The starting design is a 94-residue helical minibinder, and its target is an SRPBCC family protein from Actinomycetes.

Target: MRFEVTTLASPEQVREALTDFTDRRLRIWSRTLDPRTYEVRELGDTWAVARESTAGSPFWVVCRYDWSDPDVVRWTVEECSWGGSGEGSVRATPTDGGGSRVEAEWTYTGATRRRDKMLLPMIGSAPMRAIIARGWTQALDRFAASPP

Starting binder: MIYVFAFFELLVLIAYAKVNGNKKIVKKLLKLLKKELNKWLDETSKEEFYEELGMSKEEFERKSESFAKHFFPEEGDEEFKKEFLKIIKDVINR

Folding the sequences together gives this model.
């Protein structure tokens, strides 16, 4: 899966929003993140381990995030409800006027149950990309305008 | 197995129609969701339904409330939210 959004948030603000693993993450990503599933397991200066699920999703993931590289936020799947694996990354580059172009990419694989083999590709579908892209634009523009 | 796929596909399509402002399509898809869930439960036991769904009754209710909160958050969404949650509640109470 790959998508791009344009946001008013600066590259620094995009990185801040993506790497907040306090309870504020639930407020920043209130239209995406299921609060009942969200659990921070480990948190360091440039890395975190957290369990997350998109609202209404049949899946949950435990991801190890790493933002030691200032140009990219990366993650790998340590544990997930489909028993497989995955990885992803987000990069933000400046646009004219102080905002960002945000490029997101991720791949989730290794489903073995028939249900999961049928449902996992739906995450990367064109309708799902459109929903996610709009949600990210909305969250990041709101964060830029009124950082909590 | 085809029922569980149809259910989550309908959720994605409802969400997609909602974010695009296609209220007529949202209403049509909610009617279809009710029809497909009724058909699924007419053909399977409640125990089999939750096994195929891959979640408990309590988890299904919670995930459905989370979906409704996320995709019907606005003041103008109250009718859609009410209709969706009634469909879910009727399944739970069946």
């Amino acid at each position: 899966m790959r998508f791009e959004v344009t946001t008013l948030a600066s590259p620094e603000q995009v990185r801040e929003a993506l790497t907040d693993f306090t309870d504020r993450r639930l407020r920043i990503w209130s239209r995406t993140l299921d609060p009942r599933t969200y659990e921070v397991r480990e948190l360091g200066d440039t890395w975190a381990v957290a369990r997350e699920s998109t609202a209404g999703s049949p899946f949950w993931v435990v991801c190890r995030y790493d933002w030691s590289d200032p140009d990219v936020v990366r993650w790998t799947v340590e544990e997930c409800s489909w028993g497989g694996s995955g990885e992803g990354s987000v990069r933000a580059t400046p646009t004219d006027g102080g905002g960002s172009r945000v490029e997101a990419e991720w791949t989730y694989t290794g489903a073995t149950r028939r249900r999961d083999k049928m449902l996992l590709p739906m995450i990367g579908s064109a309708p799902m990309r459109a929903i996610i892209a709009r949600g990210w634009t909305q969250a990041l523009d709101r964060f830029a305008a009124s950082p909590p | 197995m085809i029922y569980v796929f149809a259910f989550f596909e309908l959720l994605v399509l409802i969400a997609y129609a909602k974010v695009n402002g296609n209220k007529k399509i949202v209403k049509k898809l909610l009617k279809l969701l009710k029809k497909e869930l009724n058909k699924w439960l007419d053909e399977t036991s409640k125990e089999e339904f939750y096994e195929e769904l891959g979640m408990s009754k309590e988890e299904f209710e919670r995930k459905s409330e989370s979906f409704a909160k996320h995709f019907f958050p606005e003041e103008g969404d109250e009718e859609f939210k009410k209709e969706f949650l009634k469909i879910i509640k009727d399944v739970i109470n069946r």

The binder rests mainly on two helices. Helix 1 lays F5, F8, V12, A15 and Y16 along a largely nonpolar stretch of the target, from M118 to I131. Helix 4 faces the target's loops, where binder R62 and K63 both pair with D34, and H70 hydrogen-bonds to the backbone of R31 and T32. All structures and binding effects here are computed, not measured, and may be mistaken.

## Position 8

The first variant changes F to L at position 8, and is predicted to bind much more weakly than the starting design. F8, in helix 1, rests against target P58 and L119. With leucine, the binder cannot be placed reliably. A smaller aliphatic side chain probably cannot fill the space the ring occupies.

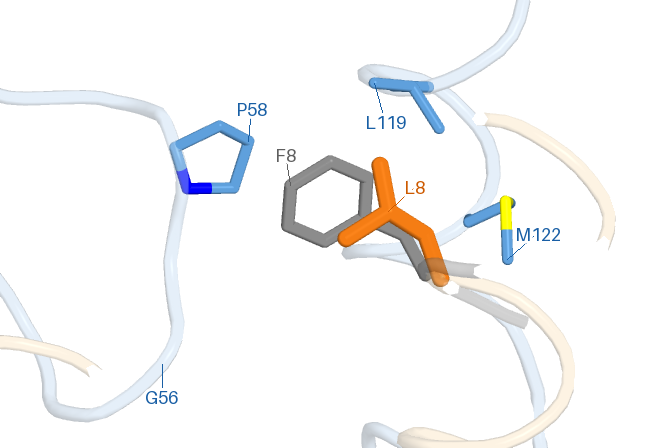
F to L at position 8 near target P58, L119 and M122, with the old side chain gray, the new one orange and target residues blue. Here and below, any dashes link polar atoms that lie close in one sampled model; the discussion ignores those that don't recur across predictions.

## Positions 54 and 63

According to the prediction, G to E at position 54 with K to F at position 63 makes the binder far worse at holding the target. G54, in a loop, only grazes target R115, while K63 pairs with D34 and hydrogen-bonds to S53 and the S57 backbone. Phenylalanine can make none of those bonds, but no dependable pose emerges, and the two changes cannot be separated.

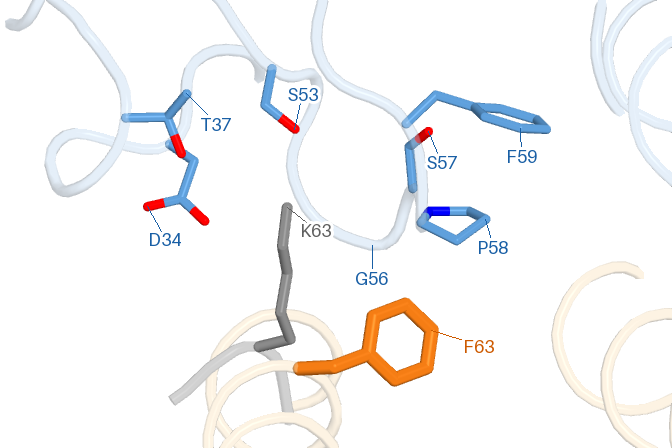
K to F at position 63, near target D34, S53 and S57.

## Positions 20 and 62

With N to S at position 20 and R to K at position 62, the complex is expected to be less stable. N20, in helix 1, hardly reaches target R134. R62 forms a salt bridge with D34 while lying against the like-charged R36. Lysine keeps the charge but loses the flat guanidinium group, which may matter, though the pose is too uncertain to tell.

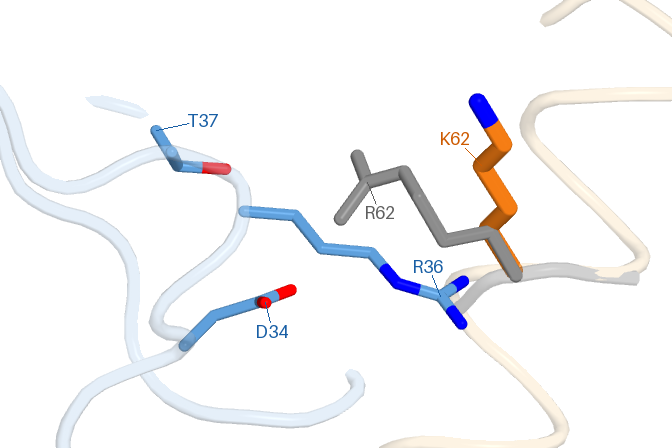
R to K at position 62, beside target D34, R36 and T37.

## Positions 55 and 62

Changing M to F at position 55 and R to Y at position 62 gives a predicted gain in affinity. In the loop before helix 4, M55 has no lasting contact, whereas F55 reaches target P58. Y62 replaces the salt bridge to D34 with a hydrogen bond and lies against both D34 and R36. Plausibly it satisfies the acid without setting a positive charge beside an arginine, although either change could supply the gain. This variant becomes the current lead.

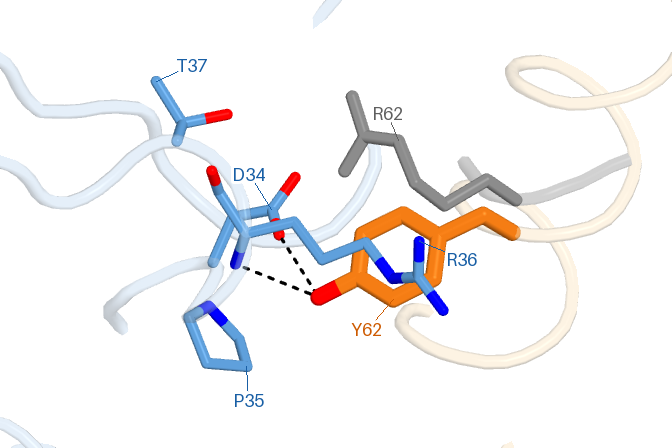
R to Y at position 62, beside target D34, P35 and R36.

## Position 69

For K to R at position 69, modelled affinity improves over the current lead. K69, in helix 4, has no persistent partner, and arginine just brushes target P35. So light a contact does not really explain the gain. The change is carried forward.

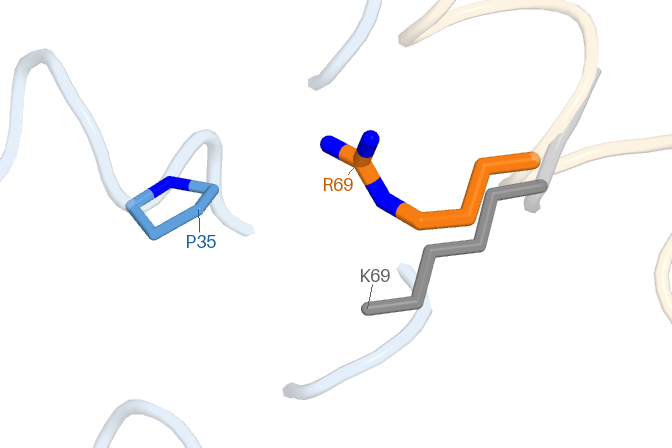
K to R at position 69, with target P35.

## Position 63

With K to F at position 63 on its own, the binder is predicted to bind much more weakly than the current lead. Lysine's salt bridge to target D34 and hydrogen bond to the S57 backbone give way to a ring lying on G56 and S57. In this pose, the polar loop seems a poor setting for an aromatic group.

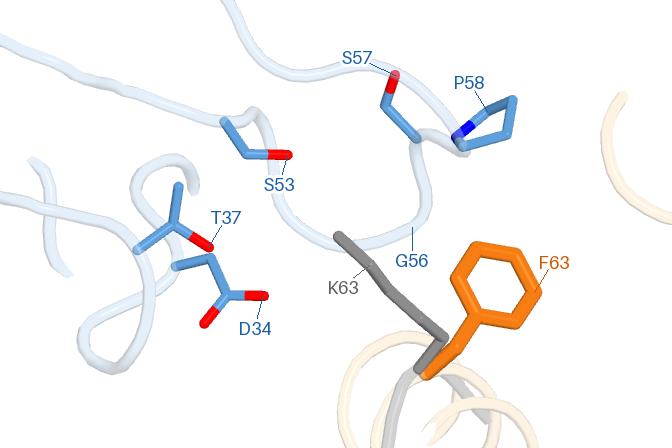
K to F at position 63, near target D34, G56 and S57.

## Positions 16 and 52

The calculation finds that Y to N at position 16 with E to V at position 52 greatly loosens the binder's hold. Y16 covers target P127, A130 and I131, and the shorter asparagine loses A130. Position 52, in helix 3, only skims R115 either way. Reduced nonpolar coverage is one possible cause, but removing a negative charge near R115 could also contribute.

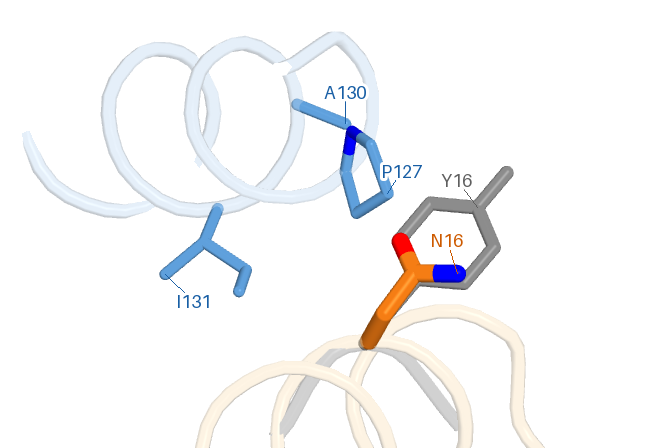
Y to N at position 16, against target P127, A130 and I131.

## Positions 1 and 19

If the binder takes M to W at position 1 and V to D at position 19, the modelled complex is far less stable. The N-terminal methionine touches target R114, R115 and M118, while tryptophan keeps only R114. In helix 1, D19 lies against R134 without forming a salt bridge, and V19's backbone hydrogen bond to that residue disappears. The binder also shifts, taking its P73 off target R31, so the cost may be spread across the interface.

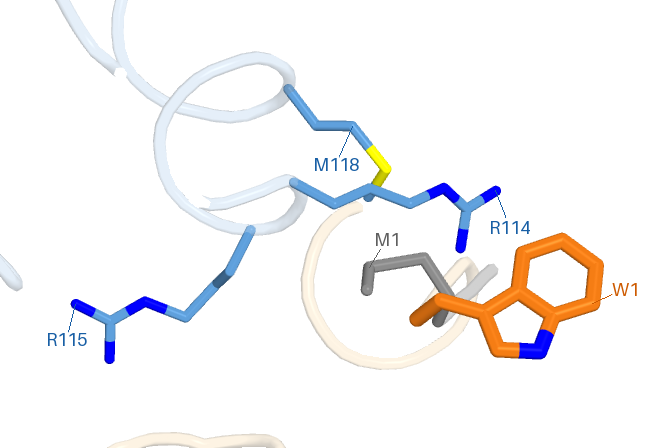
M to W at position 1, near target R114, R115 and M118.

## Positions 53 and 67

The variant with L to Y at position 53 and F to P at position 67 shows a large predicted loss in affinity. L53, in helix 3, makes a backbone hydrogen bond with target R115, and F67 has no consistent contact in the current lead. The variant finds no convincing pose. Proline may well disrupt helix 4, though the tyrosine cannot be cleared.

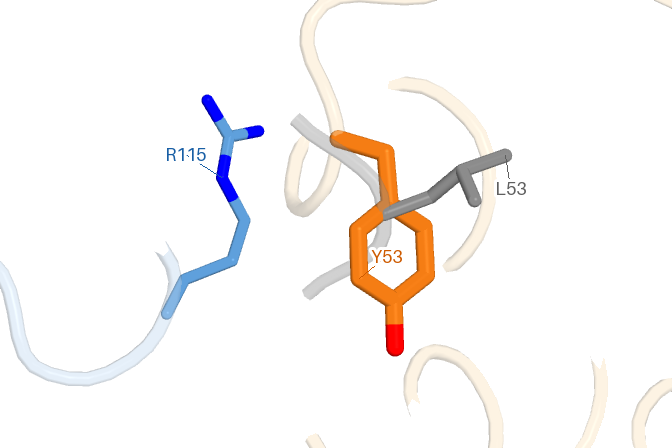
L to Y at position 53, beside target R115.

## Position 71

Predicted affinity rises with F to V at position 71. The phenylalanine, late in helix 4, leans on target I131, while valine makes no regular contact. A lost contact does not explain a gain, but perhaps the smaller side chain lets the helix settle more comfortably. This is now the current lead.

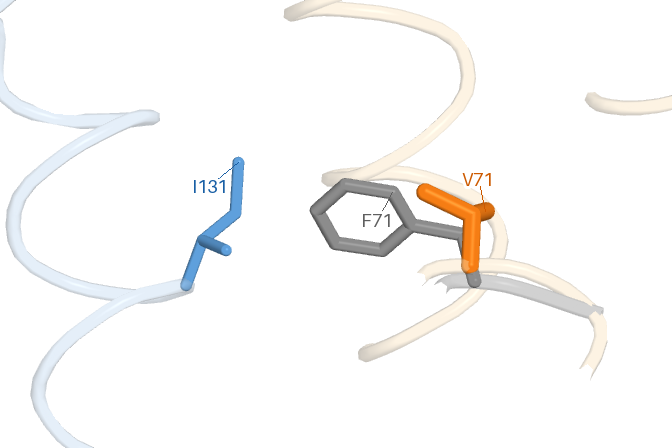
F to V at position 71, with target I131.

## Position 63

Tested in this new background, K to F at position 63 is again predicted to weaken binding sharply. Here lysine holds only the backbone of target S57, and phenylalanine again lies on G56 and S57. Since the current lead lacks the D34 salt bridge, losing that pair cannot be the whole explanation.

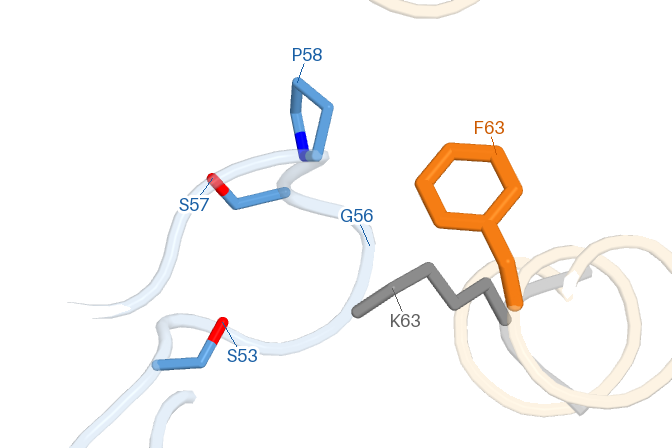
K to F at position 63, near target G56, S57 and P58.

## Position 74

In the model, E to I at position 74 leaves the binder worse at holding the target. E74, in the loop after helix 4, lightly touches target R31. Isoleucine has no stable contact, and although binder K63 recovers its salt bridge to D34, that does not compensate. A negative charge near R31 appears useful even without a close pairing.

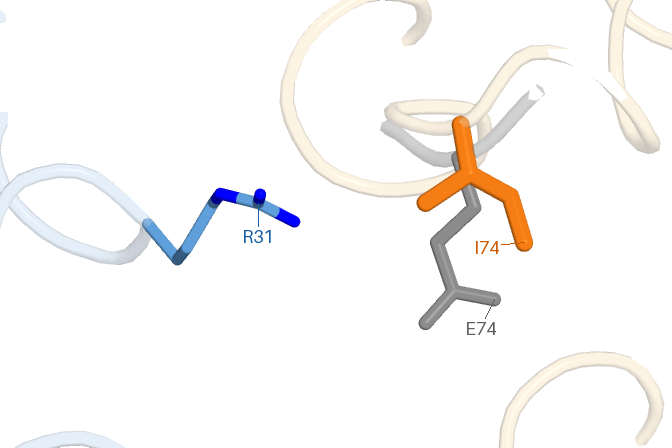
E to I at position 74, with target R31.

## Position 63

Given K to P at position 63, the complex should be much less stable, by the prediction. Lysine's hydrogen bond to the target's S57 backbone is no longer possible, and no trustworthy pose is found. Proline also lacks the amide hydrogen a helix needs, so the damage may extend to helix 4 itself.

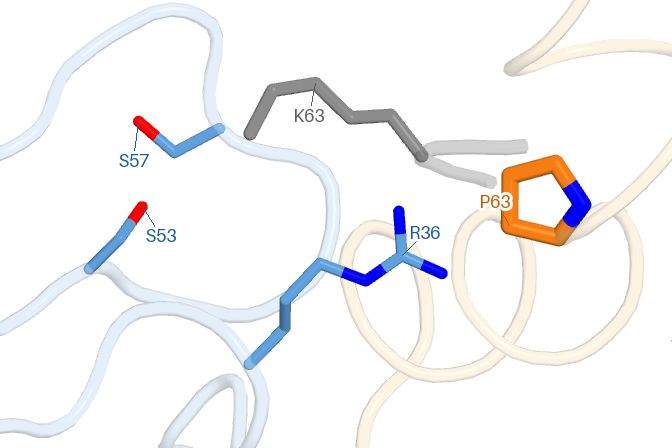
K to P at position 63, with the variant laid onto the earlier pose, near target R36, S53 and S57.

## Positions 9 and 63

Pairing E to F at position 9 with K to F at position 63 brings a computed loss in affinity. In helix 1, F9 packs against target M122, which glutamate scarcely meets. F63 gives up the S57 hydrogen bond and rests on G56, S57 and P58. Binder V12 gains P127 and F67 gains G56, while A15 leaves I131. The loss is milder than with F63 alone, so the extra packing may repay part of the cost.

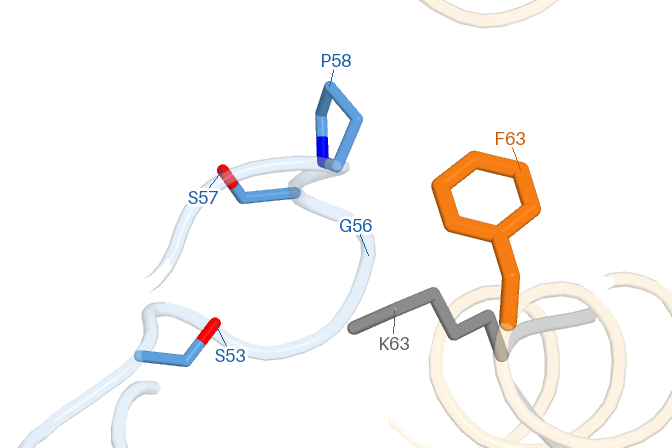
K to F at position 63, near target S53, G56, S57 and P58.

## Positions 8 and 70

With F to Y at position 8 and H to A at position 70, predicted affinity exceeds that of the current lead. Y8 keeps the ring's contacts with target P58, L119 and M122. A70, in helix 4, retains R31 but lets go of T32 and A55, and binder K63 pairs with D34 again. Less bulk at position 70 may help the helix seat, but neither change is isolated. Both are kept.

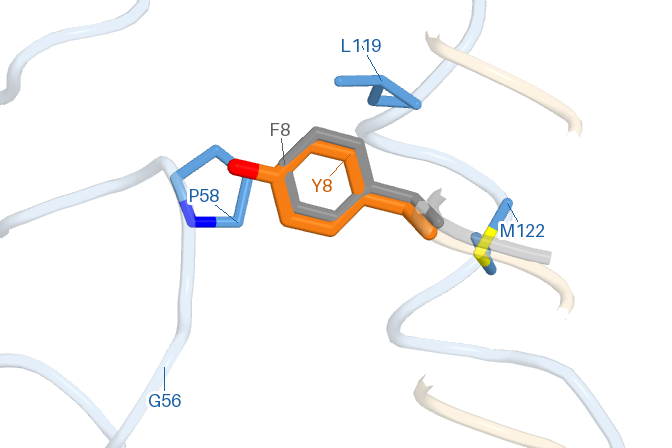
F to Y at position 8, among target P58, L119 and M122.

## Positions 16, 54, 63 and 74

This variant combines Y to K at position 16, G to E at position 54, K to F at position 63 and E to D at position 74. It is predicted to bind more strongly, and becomes the current lead.

The binder shifts on the target. F63 gives up lysine's salt bridge to D34 and now packs into the nonpolar patch of P58, L119 and M122. E54, where glycine only grazed R115, forms a salt bridge with R113 and backbone hydrogen bonds with R113 and R115. K16 keeps only P127 of tyrosine's three partners, and D74 preserves the salt bridge glutamate makes with R31 in the preceding lead. Along helix 1, V4 and Y8 take over target M118 from M1 and F5, F5 also leaves M122, and V12 gains P127.

The new pose probably explains why phenylalanine is now acceptable, since it finds hydrophobic partners. No single change can take the credit, and E54 with F63 fares badly in the starting design.

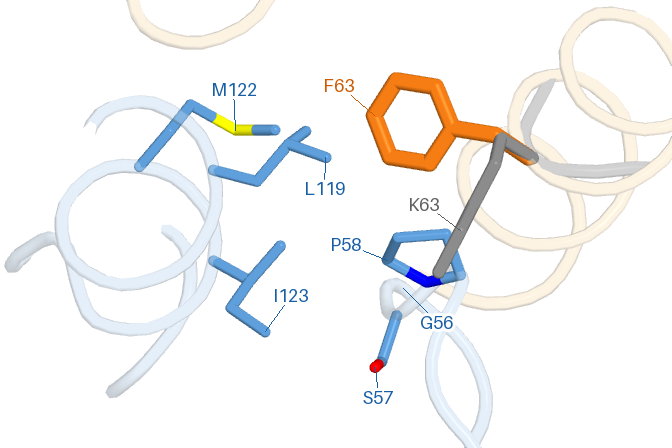
K to F at position 63, with the old binder laid onto the new pose, near target P58, L119 and M122.

## Positions 54 and 62

By the prediction, E to Y at position 54 with Y to F at position 62 makes the binder's grip much weaker. Y54 lies on target R114 and R115 and keeps the backbone bond with R115, but both links to R113 vanish. F62 still packs on R36 and P58, adding T37 and a backbone bond with R36, but has no hydroxyl for D34. Nonpolar contacts are gained and lost elsewhere. Each change removes a polar anchor, so either or both may be responsible.

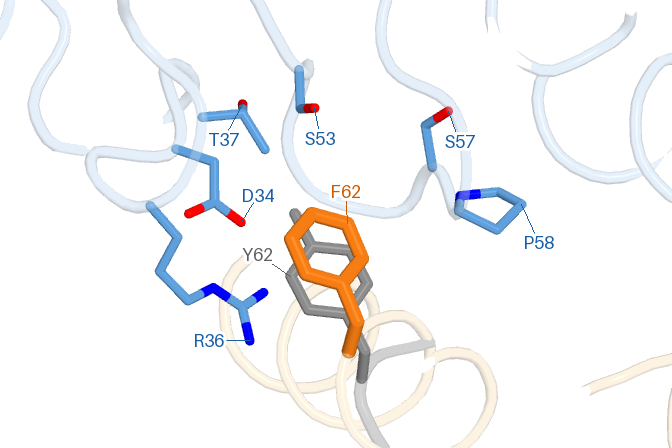
Y to F at position 62, near target D34, R36, T37 and P58.

## What the target favors

The best design is the variant that introduces K16, E54, F63 and D74, and it also carries Y8, F55, Y62, R69, A70 and V71. It is predicted to bind far better than the start, with a confidently modelled interface.

Final binder: MIYVFAFYELLVLIAKAKVNGNKKIVKKLLKLLKKELNKWLDETSKEEFYEELEFSKEEFEYFSESFARAVFPDEGDEEFKKEFLKIIKDVINR

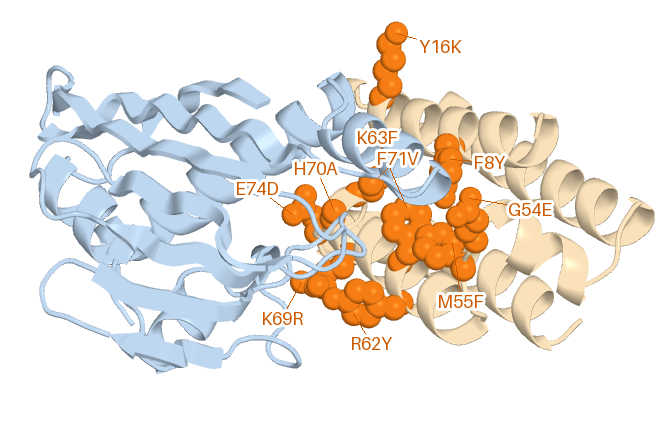
The final complex, with the target pale blue, the binder pale orange and side chains that differ from the start as orange spheres.

The predictions favor a hydrophobic center, with aromatic rings at binder positions 8 and 63 over target L119 and M122, and F55 alongside. Valines at 4, 12, 19 and 71, with F67, extend the cover from target M118 to I131. Around this they favor matched polar groups: acids at 54, 59 and 74 for target R113, R115 and R31, and tyrosine at 62 for D34. Binder S66 and R69 hydrogen-bond to the target's loop backbone, and small side chains suit positions 70 and 71.

They disfavor leucine at 8, isoleucine at 74, proline within helix 4, and stripping the polar anchors from 54 and 62 together. Position 63 depends on the pose: lysine is preferred while it faces the polar loop, and phenylalanine appears to suit only when it can reach L119 and M122.